Side-chain replacements in an antibody Fv against a CRS1/YhbY domain

The target, a CRS1/YhbY superfamily domain from Verrucomicrobiota: MNLLSSKEKAELRGAAQRLKPAIHIGKNGLGEPVVLEIRKAFERDELIKIDFKAERPEIESMSLEIERKTQSQCVGGVGKKRSFHRKMPEPLAEG

The starting Fv: VH: QITLKESGPTLVKPTQTLTLTCTVSGFLHPSFKDHWIRQPPGKALEWLGVIRVLGNARYNAAFMSRLTITKDNSKNQVVLTMNNMDPVDTATYYCARLVVPDIDDDYWGQGTLVTVSS VL: DIQMTQSPSSLSASVGDRVTITCKASQDIGNYLAWYQQKPGKAPKLLIYDASKRYTGVPDRFSGSGYGTDFTFTISSLQPEDIATYFCQQYDALPLTFGQGTKLEIK

A model of the two together, with the target as the first chain:
């Protein structure tokens, strides 16, 4: 996974300001169904915004877990929202 | 608040290369993902491709062999290049920033009709 | 590619009538479906997104419903300014694909 440069993160944060959250993480937190939903969202686009119903320490913990489980990088956020970037993968083979 | 405008030739001969420029104006932030979509006269819209924030493009497989989309964030421009034009490529060409799935506002250029005469 | 099949292809109705247009996706697209209005010589205008949500500034006579493969667009009371072509668009997967359109005329 190639790390984003400071310039690239700044461009992505700028774009993220206009994004609607693609995923809302509620009281059940970051379970496997939510992780699969995030992976599907990355099949459609390289930059997604996630809205959390949690406090900042838990948001930070979940963000690290999201990065690991989805091979993405958090580019920042405001309040209870964080945005994540992953380069769009090659189309998957049908299984 | 954001305005997209397509510019380029309106008449192209068969086998020639079409180059269209989408100029994005407005303050705030010019970099985002931008789509190219065309509409042949009297027919459905056809999605051509998208260029994303960091300059990575994805194309409709039906056009990818002759289609290139690039962007220059310093000029707020997105450029479509389509090689080997044919009369069936006659269409109105649009650039767009779409609400779905990601943003609050849908922005379409006014479109430019490109005629490919044989 | 996800094919969008729209019905009917054209329709005529009177001012005040209820108008219904349907769109069928070739596979399950959840609620990732938009409806557009297009007048001749103009770019499309978004009316409905996420199958049922009205876009900003869209009058409440326009509505949408559906989930999965079958979607419905309704104008509850047709107005003279509603003369246009209407079409659906899916955004569940690339390439983005569009219905062929329904040309709406007022008698």
């Amino acid at each position: 996974m190639n790390l984003l440069s400071s310039k690239e993160k700044a461009e992505l944060r700028g774009a993220a300001q206009r994004l609607k959250p693609a995923i809302h993480i509620g009281k059940n937190g970051l379970g496997e169904p939510v992780v699969l939903e995030i992976r599907k969202a990355f099949e459609r686009d390289e930059l997604i915004k996630i809205d959390f119903k949690a406090e900042r320490p838990e948001i930070e913990s979940m963000s690290l877990e999201i990065e690991r489980k989805t091979q993405s990088q958090c580019v920042g956020g405001v309040g209870k929202k964080r945005s994540f970037h992953r380069k769009m993968p090659e189309p998957l083979a049908e299984g | 608040q954001i305005t997209l405008k397509e510019s380029g030739p309106t008449l192209v001969k068969p086998t020639q290369t079409l180059t269209l420029t989408c100029t994005v104006s407005g303050f705030l932030h010019p970099s985002f993902k931008d789509h190219w979509i065309r509409q042949p006269p009297g027919k459905a819209l056809e999605w051509l491709g998208v260029i994303r924030v960091l300059g990575n493009a994805r194309y409709n497989a039906a056009f990818m062999s002759r289609l290139t989309i690039t962007k220059d964030n310093s000029k707020n421009q997105v450029v479509l290049t389509m090689n080997n034009m044919d009369p069936v490529d006659t269409a109105t060409y649009y650039c767009a920033r779409l609400v779905v799935p990601d943003i609050d506002d849908d922005y379409w250029g006014q479109g430019t009709l490109v005629t490919v005469s044989s | 590619d996800i094919q969008m099949t729209q019905s009917p292809s054209s329709l005529s109705a009177s001012v005040g009538d209820r108008v219904t247009i349907t769109c069928k996706a070739s596979q399950d697209i959840g609620n990732y479906l938009a409806w557009y209005q297009q007048k001749p010589g103009k770019a499309p205008k978004l009316l409905i997104y996420d199958a049922s949500k009205r876009y900003t500034g869209v009058p409440d006579r326009f509505s949408g419903s559906g989930y999965g493969t079958d979607f419905t667009f309704t104008i509850s009371s047709l107005q003279p300014e509603d003369i246009a072509t209407y079409f659906c668009q899916q955004y569940d997967a690339l390439p983005l694909t569009f219905g062929q359109g329904t040309k709406l005329e007022i008698k």

The site takes in a helical stretch of the target from Glu8 to Ala15, the loop from Arg18 to Ala22, the segment from Lys40 to Lys49, and the tail around Met88. At the start, VH Val53 and VH Leu54 lie against the helix, CDR-H3 runs along the loop, and salt bridges join VH Lys33 to Asp45 and VL Asp92 to Arg44.

Binder residues always carry VH or VL, and unlabelled residues belong to the target. Numbering is sequential along each chain. All structures and effects on binding are a computational model's predictions, plausible perhaps, but never measured. Each round makes one replacement in the template, meaning the best design so far.

1. After the replacement of VL tyrosine 32 by leucine, predicted binding is on par with that of the template. The tyrosine, in CDR-L1, rests against Arg44 and hydrogen-bonds to it, whereas leucine makes no lasting contact. Elsewhere, VH Asn56 gains a hydrogen bond to Glu46. Either this compensates or the tyrosine's contacts are worth little. The template keeps tyrosine.

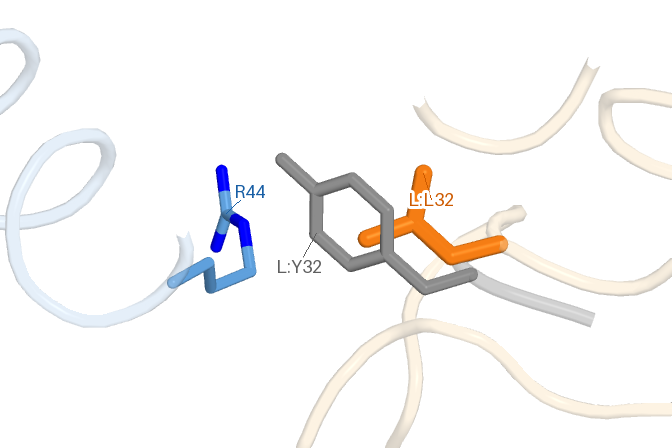
VL tyrosine 32 to leucine beside Arg44, with the old side chain in gray, the new one in orange and the target in blue. In every panel, a dashed line is a polar contact in that particular model; the discussion ignores those that don't recur across predictions.

2. The sequence containing VH aspartate 102 to glutamine is predicted to bind more tightly. Both residues pair backbone to backbone with Lys20, but aspartate puts a negative charge from CDR-H3 close to Asp45. The longer, neutral glutamine packs against Leu19, Ala22 and Ile48 and hydrogen-bonds to the backbone of Leu47 and Lys49. Among other shifts, VH Phe32 leaves Ala15 for Asp45 and Leu47. Relief of repulsion and a fuller fit probably both contribute, and this variant becomes the template.

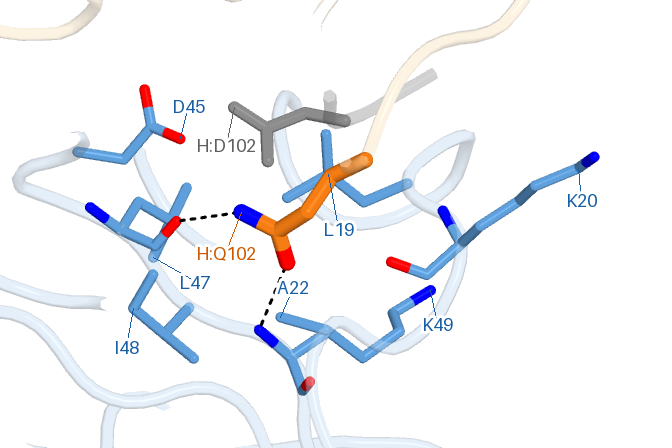
VH aspartate 102 to glutamine among Leu19, Lys20, Ala22, Asp45, Leu47, Ile48 and Lys49.

3. In the VH serine 31 to methionine variant, modelled recognition of the target is poorer than in the template. The serine, in CDR-H1, only grazes Ala15, and methionine finds no stable partner. Its neighbour VH Phe32 loses contact with Leu19, Asp45 and Leu47, although VH Met64 picks up Ala93. The larger side chain may unsettle the loop, and serine stays.

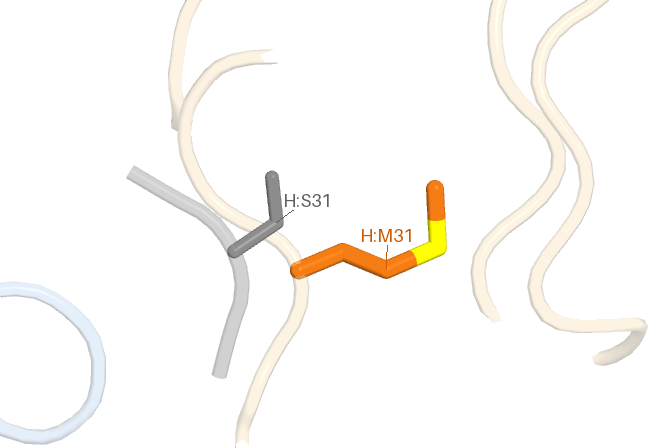
VH serine 31 to methionine, with no target residue near enough to be shown.

4. Next comes VH arginine 52 to aspartate, and the prediction is that it reduces binding. The arginine reaches from CDR-H2 to lie against Glu46 and Met88. Aspartate gives up that packing and sets its carboxylate near that of Glu46, while VH Phe32 loses the same contacts as in round 3. A short acid seems a poor match for this acidic patch, and the replacement is dropped.

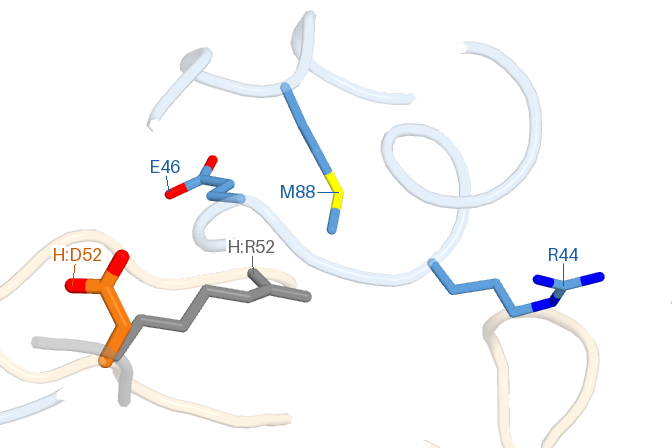
VH arginine 52 to aspartate, with Arg44, Glu46 and Met88.

5. Computed binding after changing VH proline 30 to tyrosine is level with the template's. Proline, in CDR-H1, sits against the helix at Gly14, and tyrosine covers Ala15 as well. The extra coverage of these small residues apparently adds little, so proline remains.

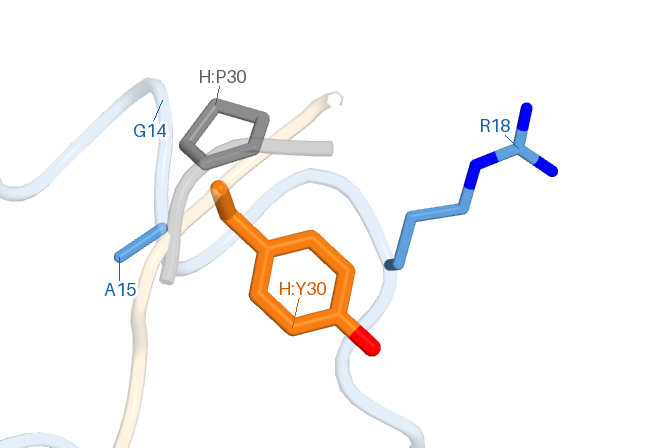
VH proline 30 to tyrosine, with Gly14, Ala15 and Arg18.

6. The Fv carrying VH arginine 52 to tryptophan is expected to hold the target more tightly. Tryptophan preserves the packing against Glu46 and Met88 and extends it to Asp45, though VH Arg58 loses a salt bridge to Glu90. Even beside acidic residues, a broad ring seems to serve this position better than a positive charge. Tryptophan enters the template.

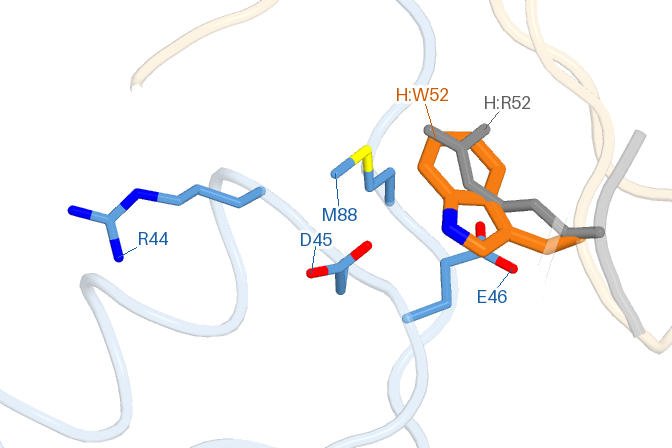
VH arginine 52 to tryptophan, with Arg44, Asp45, Glu46 and Met88.

7. In the VH tryptophan 52 to lysine variant, predicted recognition falls below that of the template. Lysine touches Glu46 but lets go of Asp45 and Met88. CDR-H1 also rearranges its contacts: VH Pro30 leaves Gly14 and Ala15 as VH Phe27 and VH His29 engage the target. The three replacements at this position together suggest that surface coverage matters more than complementary charge. Tryptophan is retained.

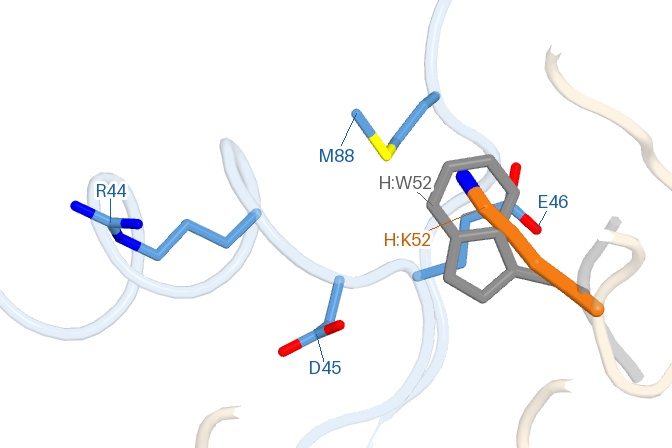
VH tryptophan 52 to lysine, with Arg44, Asp45, Glu46 and Met88.

8. This round looks at VH asparagine 56 to tyrosine, which is predicted to reduce binding sharply. The asparagine, in CDR-H2, hydrogen-bonds to Glu46 and fits against both Glu46 and Lys87. Tyrosine keeps only Lys87, VH Trp52 loses its packing against Asp45, and CDR-H1 contacts shift. The likely lesson is that a compact amide meets Glu46 at a distance the bulky ring cannot match. Asparagine stays.

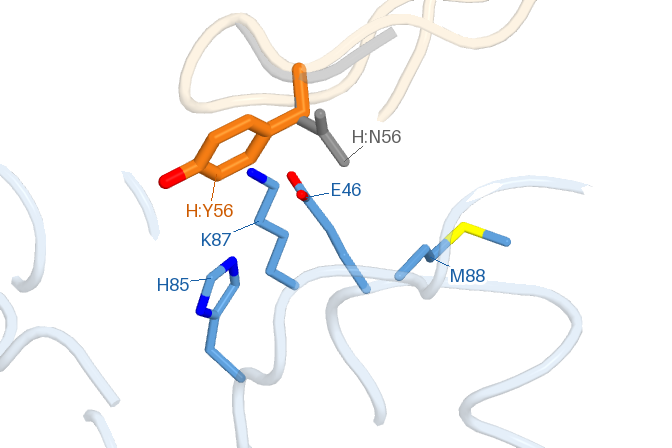
VH asparagine 56 to tyrosine, with Glu46, His85, Lys87 and Met88.

9. Modelled binding after changing VH arginine 58 to tyrosine is about the same as the template's. The arginine, in CDR-H2, hydrogen-bonds to the backbone of Met88 and Pro89 and lies along Met88, Glu90 and Pro91. Tyrosine retains just the packing against Met88 and Pro91. The hydrogen bonds may bring little net benefit, as is common where water competes for them. The template is unchanged.

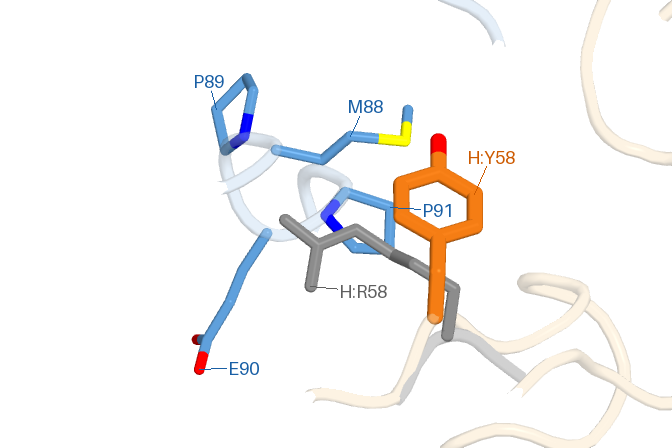
VH arginine 58 to tyrosine, with Met88, Pro89, Glu90 and Pro91.

10. The sequence containing VH aspartate 104 to serine is predicted to bind about as tightly as the template. The aspartate, in CDR-H3, forms a salt bridge with Lys20, which serine merely brushes. That ion pair appears dispensable here, perhaps because its attraction is offset by the cost of stripping water from the charges. Aspartate is kept.

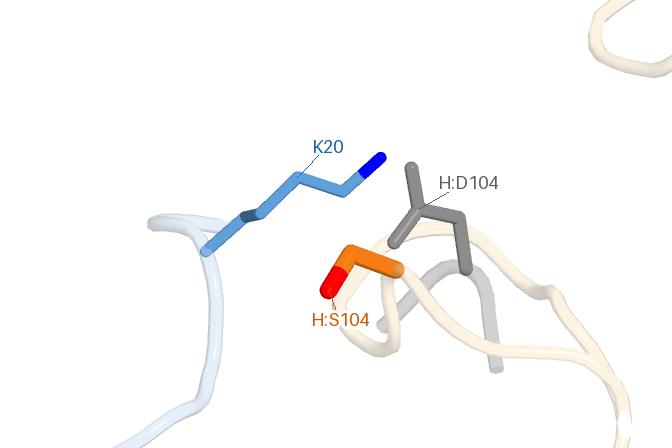
VH aspartate 104 to serine beside Lys20.

11. In the VH arginine 58 to phenylalanine variant, computed recognition roughly equals that of the template. Like tyrosine, phenylalanine rests on Met88 and Pro91 and forgoes arginine's hydrogen bonds and its contact with Glu90. A polar group therefore seems unnecessary here, but with nothing gained, arginine remains.

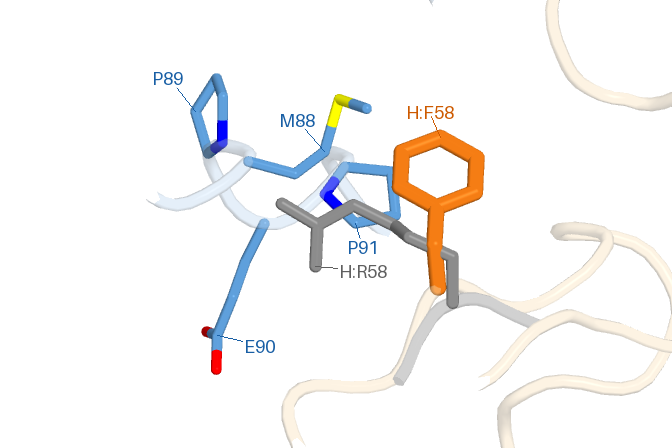
VH arginine 58 to phenylalanine, with Met88, Pro89, Glu90 and Pro91.

12. Now take VH valine 100 to serine, for which the prediction is enhanced binding. The valine, in CDR-H3, has no consistent contact with the target, and serine only skims Lys20, so direct contacts do not explain the gain. Around Lys20, however, VH Asp104 adds packing and VL Asp50 forms a salt bridge, while the like-charged VL Lys53 also comes close. The small polar residue may let the two chains settle around this lysine. Serine is carried forward.

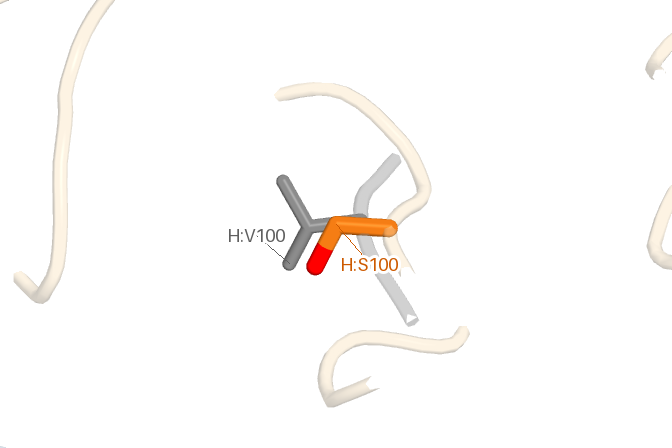
VH valine 100 to serine, with no target residue close enough to appear.

13. Predicted binding after changing VL tyrosine 91 to phenylalanine is comparable to the template's. Either ring at this CDR-L3 position makes only glancing contact with Arg44, so the hydroxyl seems to contribute little. Tyrosine stays.

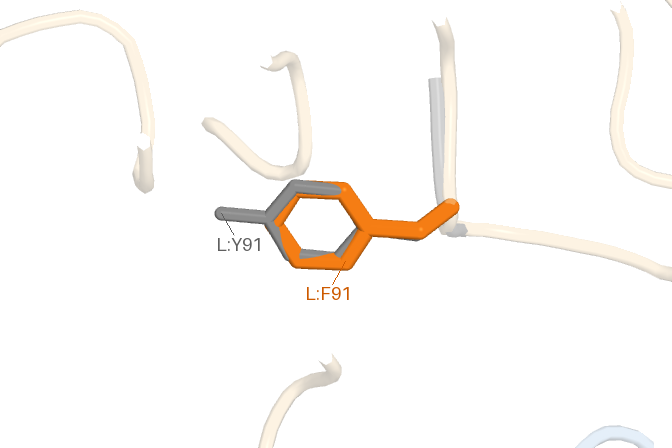
VL tyrosine 91 to phenylalanine, with no target residue within drawing range.

14. The Fv with VH arginine 58 to isoleucine is expected to bind with much the same tightness. In the current template, arginine simply packs against Met88 and Pro91, and isoleucine does likewise. VH Asn56 gains a hydrogen bond to the Met88 backbone and VH Leu54 reaches Glu11, while VH Trp52 loses a hydrogen bond to Asp45. Aliphatic and aromatic surfaces appear to serve equally well here, and the template keeps arginine.

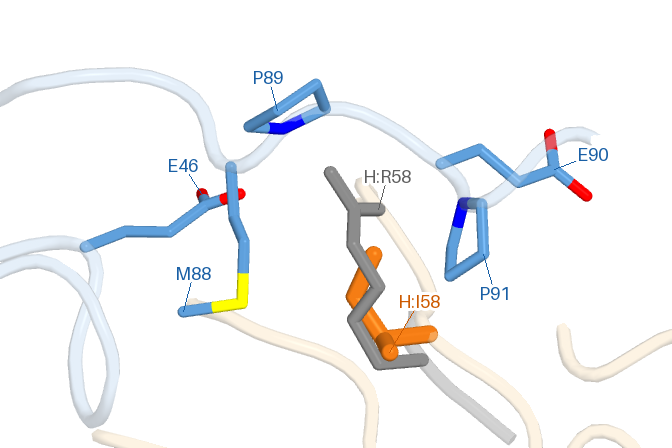
VH arginine 58 to isoleucine, with Glu46 and the stretch from Met88 to Pro91.

15. In the VL tyrosine 32 to phenylalanine variant, modelled recognition is about equal to that of the template. Both rings lean on Arg44, and the tyrosine in this template makes no hydrogen bond to it. Taken with round 1, this suggests that neither the hydroxyl nor the ring is essential. The replacement is not adopted.

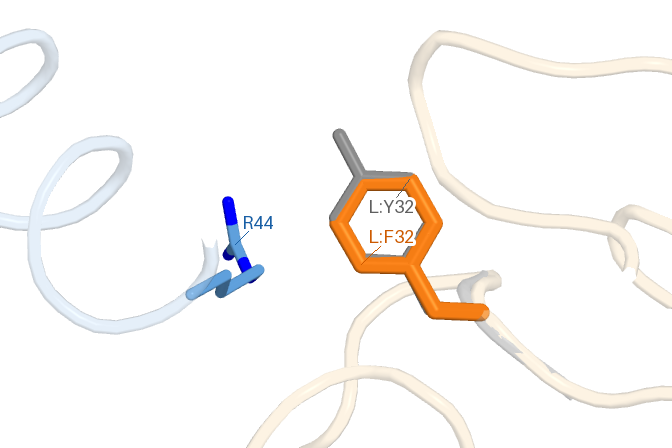
VL tyrosine 32 to phenylalanine beside Arg44.

The best design overall combines VH aspartate 102 to glutamine, VH arginine 52 to tryptophan and VH valine 100 to serine. It is predicted to bind far better than the starting Fv, and its interface is modelled with confidence.

The final Fv: VH: QITLKESGPTLVKPTQTLTLTCTVSGFLHPSFKDHWIRQPPGKALEWLGVIWVLGNARYNAAFMSRLTITKDNSKNQVVLTMNNMDPVDTATYYCARLVSPQIDDDYWGQGTLVTVSS VL: DIQMTQSPSSLSASVGDRVTITCKASQDIGNYLAWYQQKPGKAPKLLIYDASKRYTGVPDRFSGSGYGTDFTFTISSLQPEDIATYFCQQYDALPLTFGQGTKLEIK

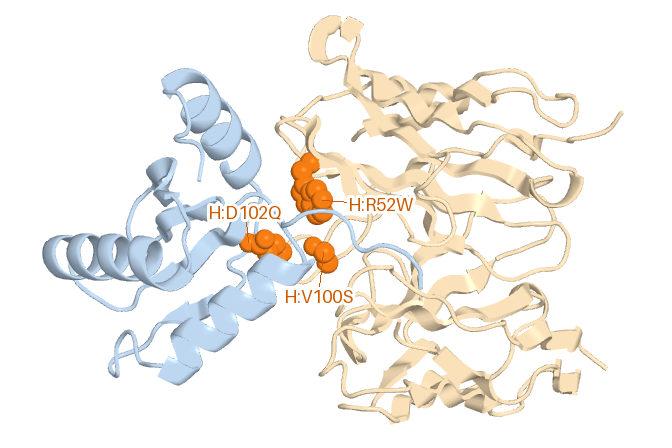
The whole final complex, with the target in pale blue, the binder in pale orange and the side chains that differ from the start as orange spheres.

For this target, the predictions favor an interface carried mainly by CDR-H2 and CDR-H3. They prefer a neutral amide at VH 102 that reaches the backbone of Leu47 and Lys49, a broad aromatic ring at VH 52 across Asp45, Glu46 and Met88, and a compact hydrogen-bonding partner for Glu46 at VH 56. Small polar serine is preferred to valine at VH 100 and to methionine at VH 31. VH Phe32, VH Val53 and VH Leu54 supply hydrophobic packing, and VH Lys33, VL Asp50 and VL Asp92 supply salt bridges, though none of these is tested by replacement.

The predictions leave more freedom at VH 58, where every side chain tried covers Met88 and Pro91, and they tolerate the replacements made at VH 30, VH 104, VL 32 and VL 91. They disfavor acidic side chains next to Asp45 or Glu46, lysine in place of the ring at VH 52, a long side chain at VH 31 and, most strongly, a bulky ring at VH 56.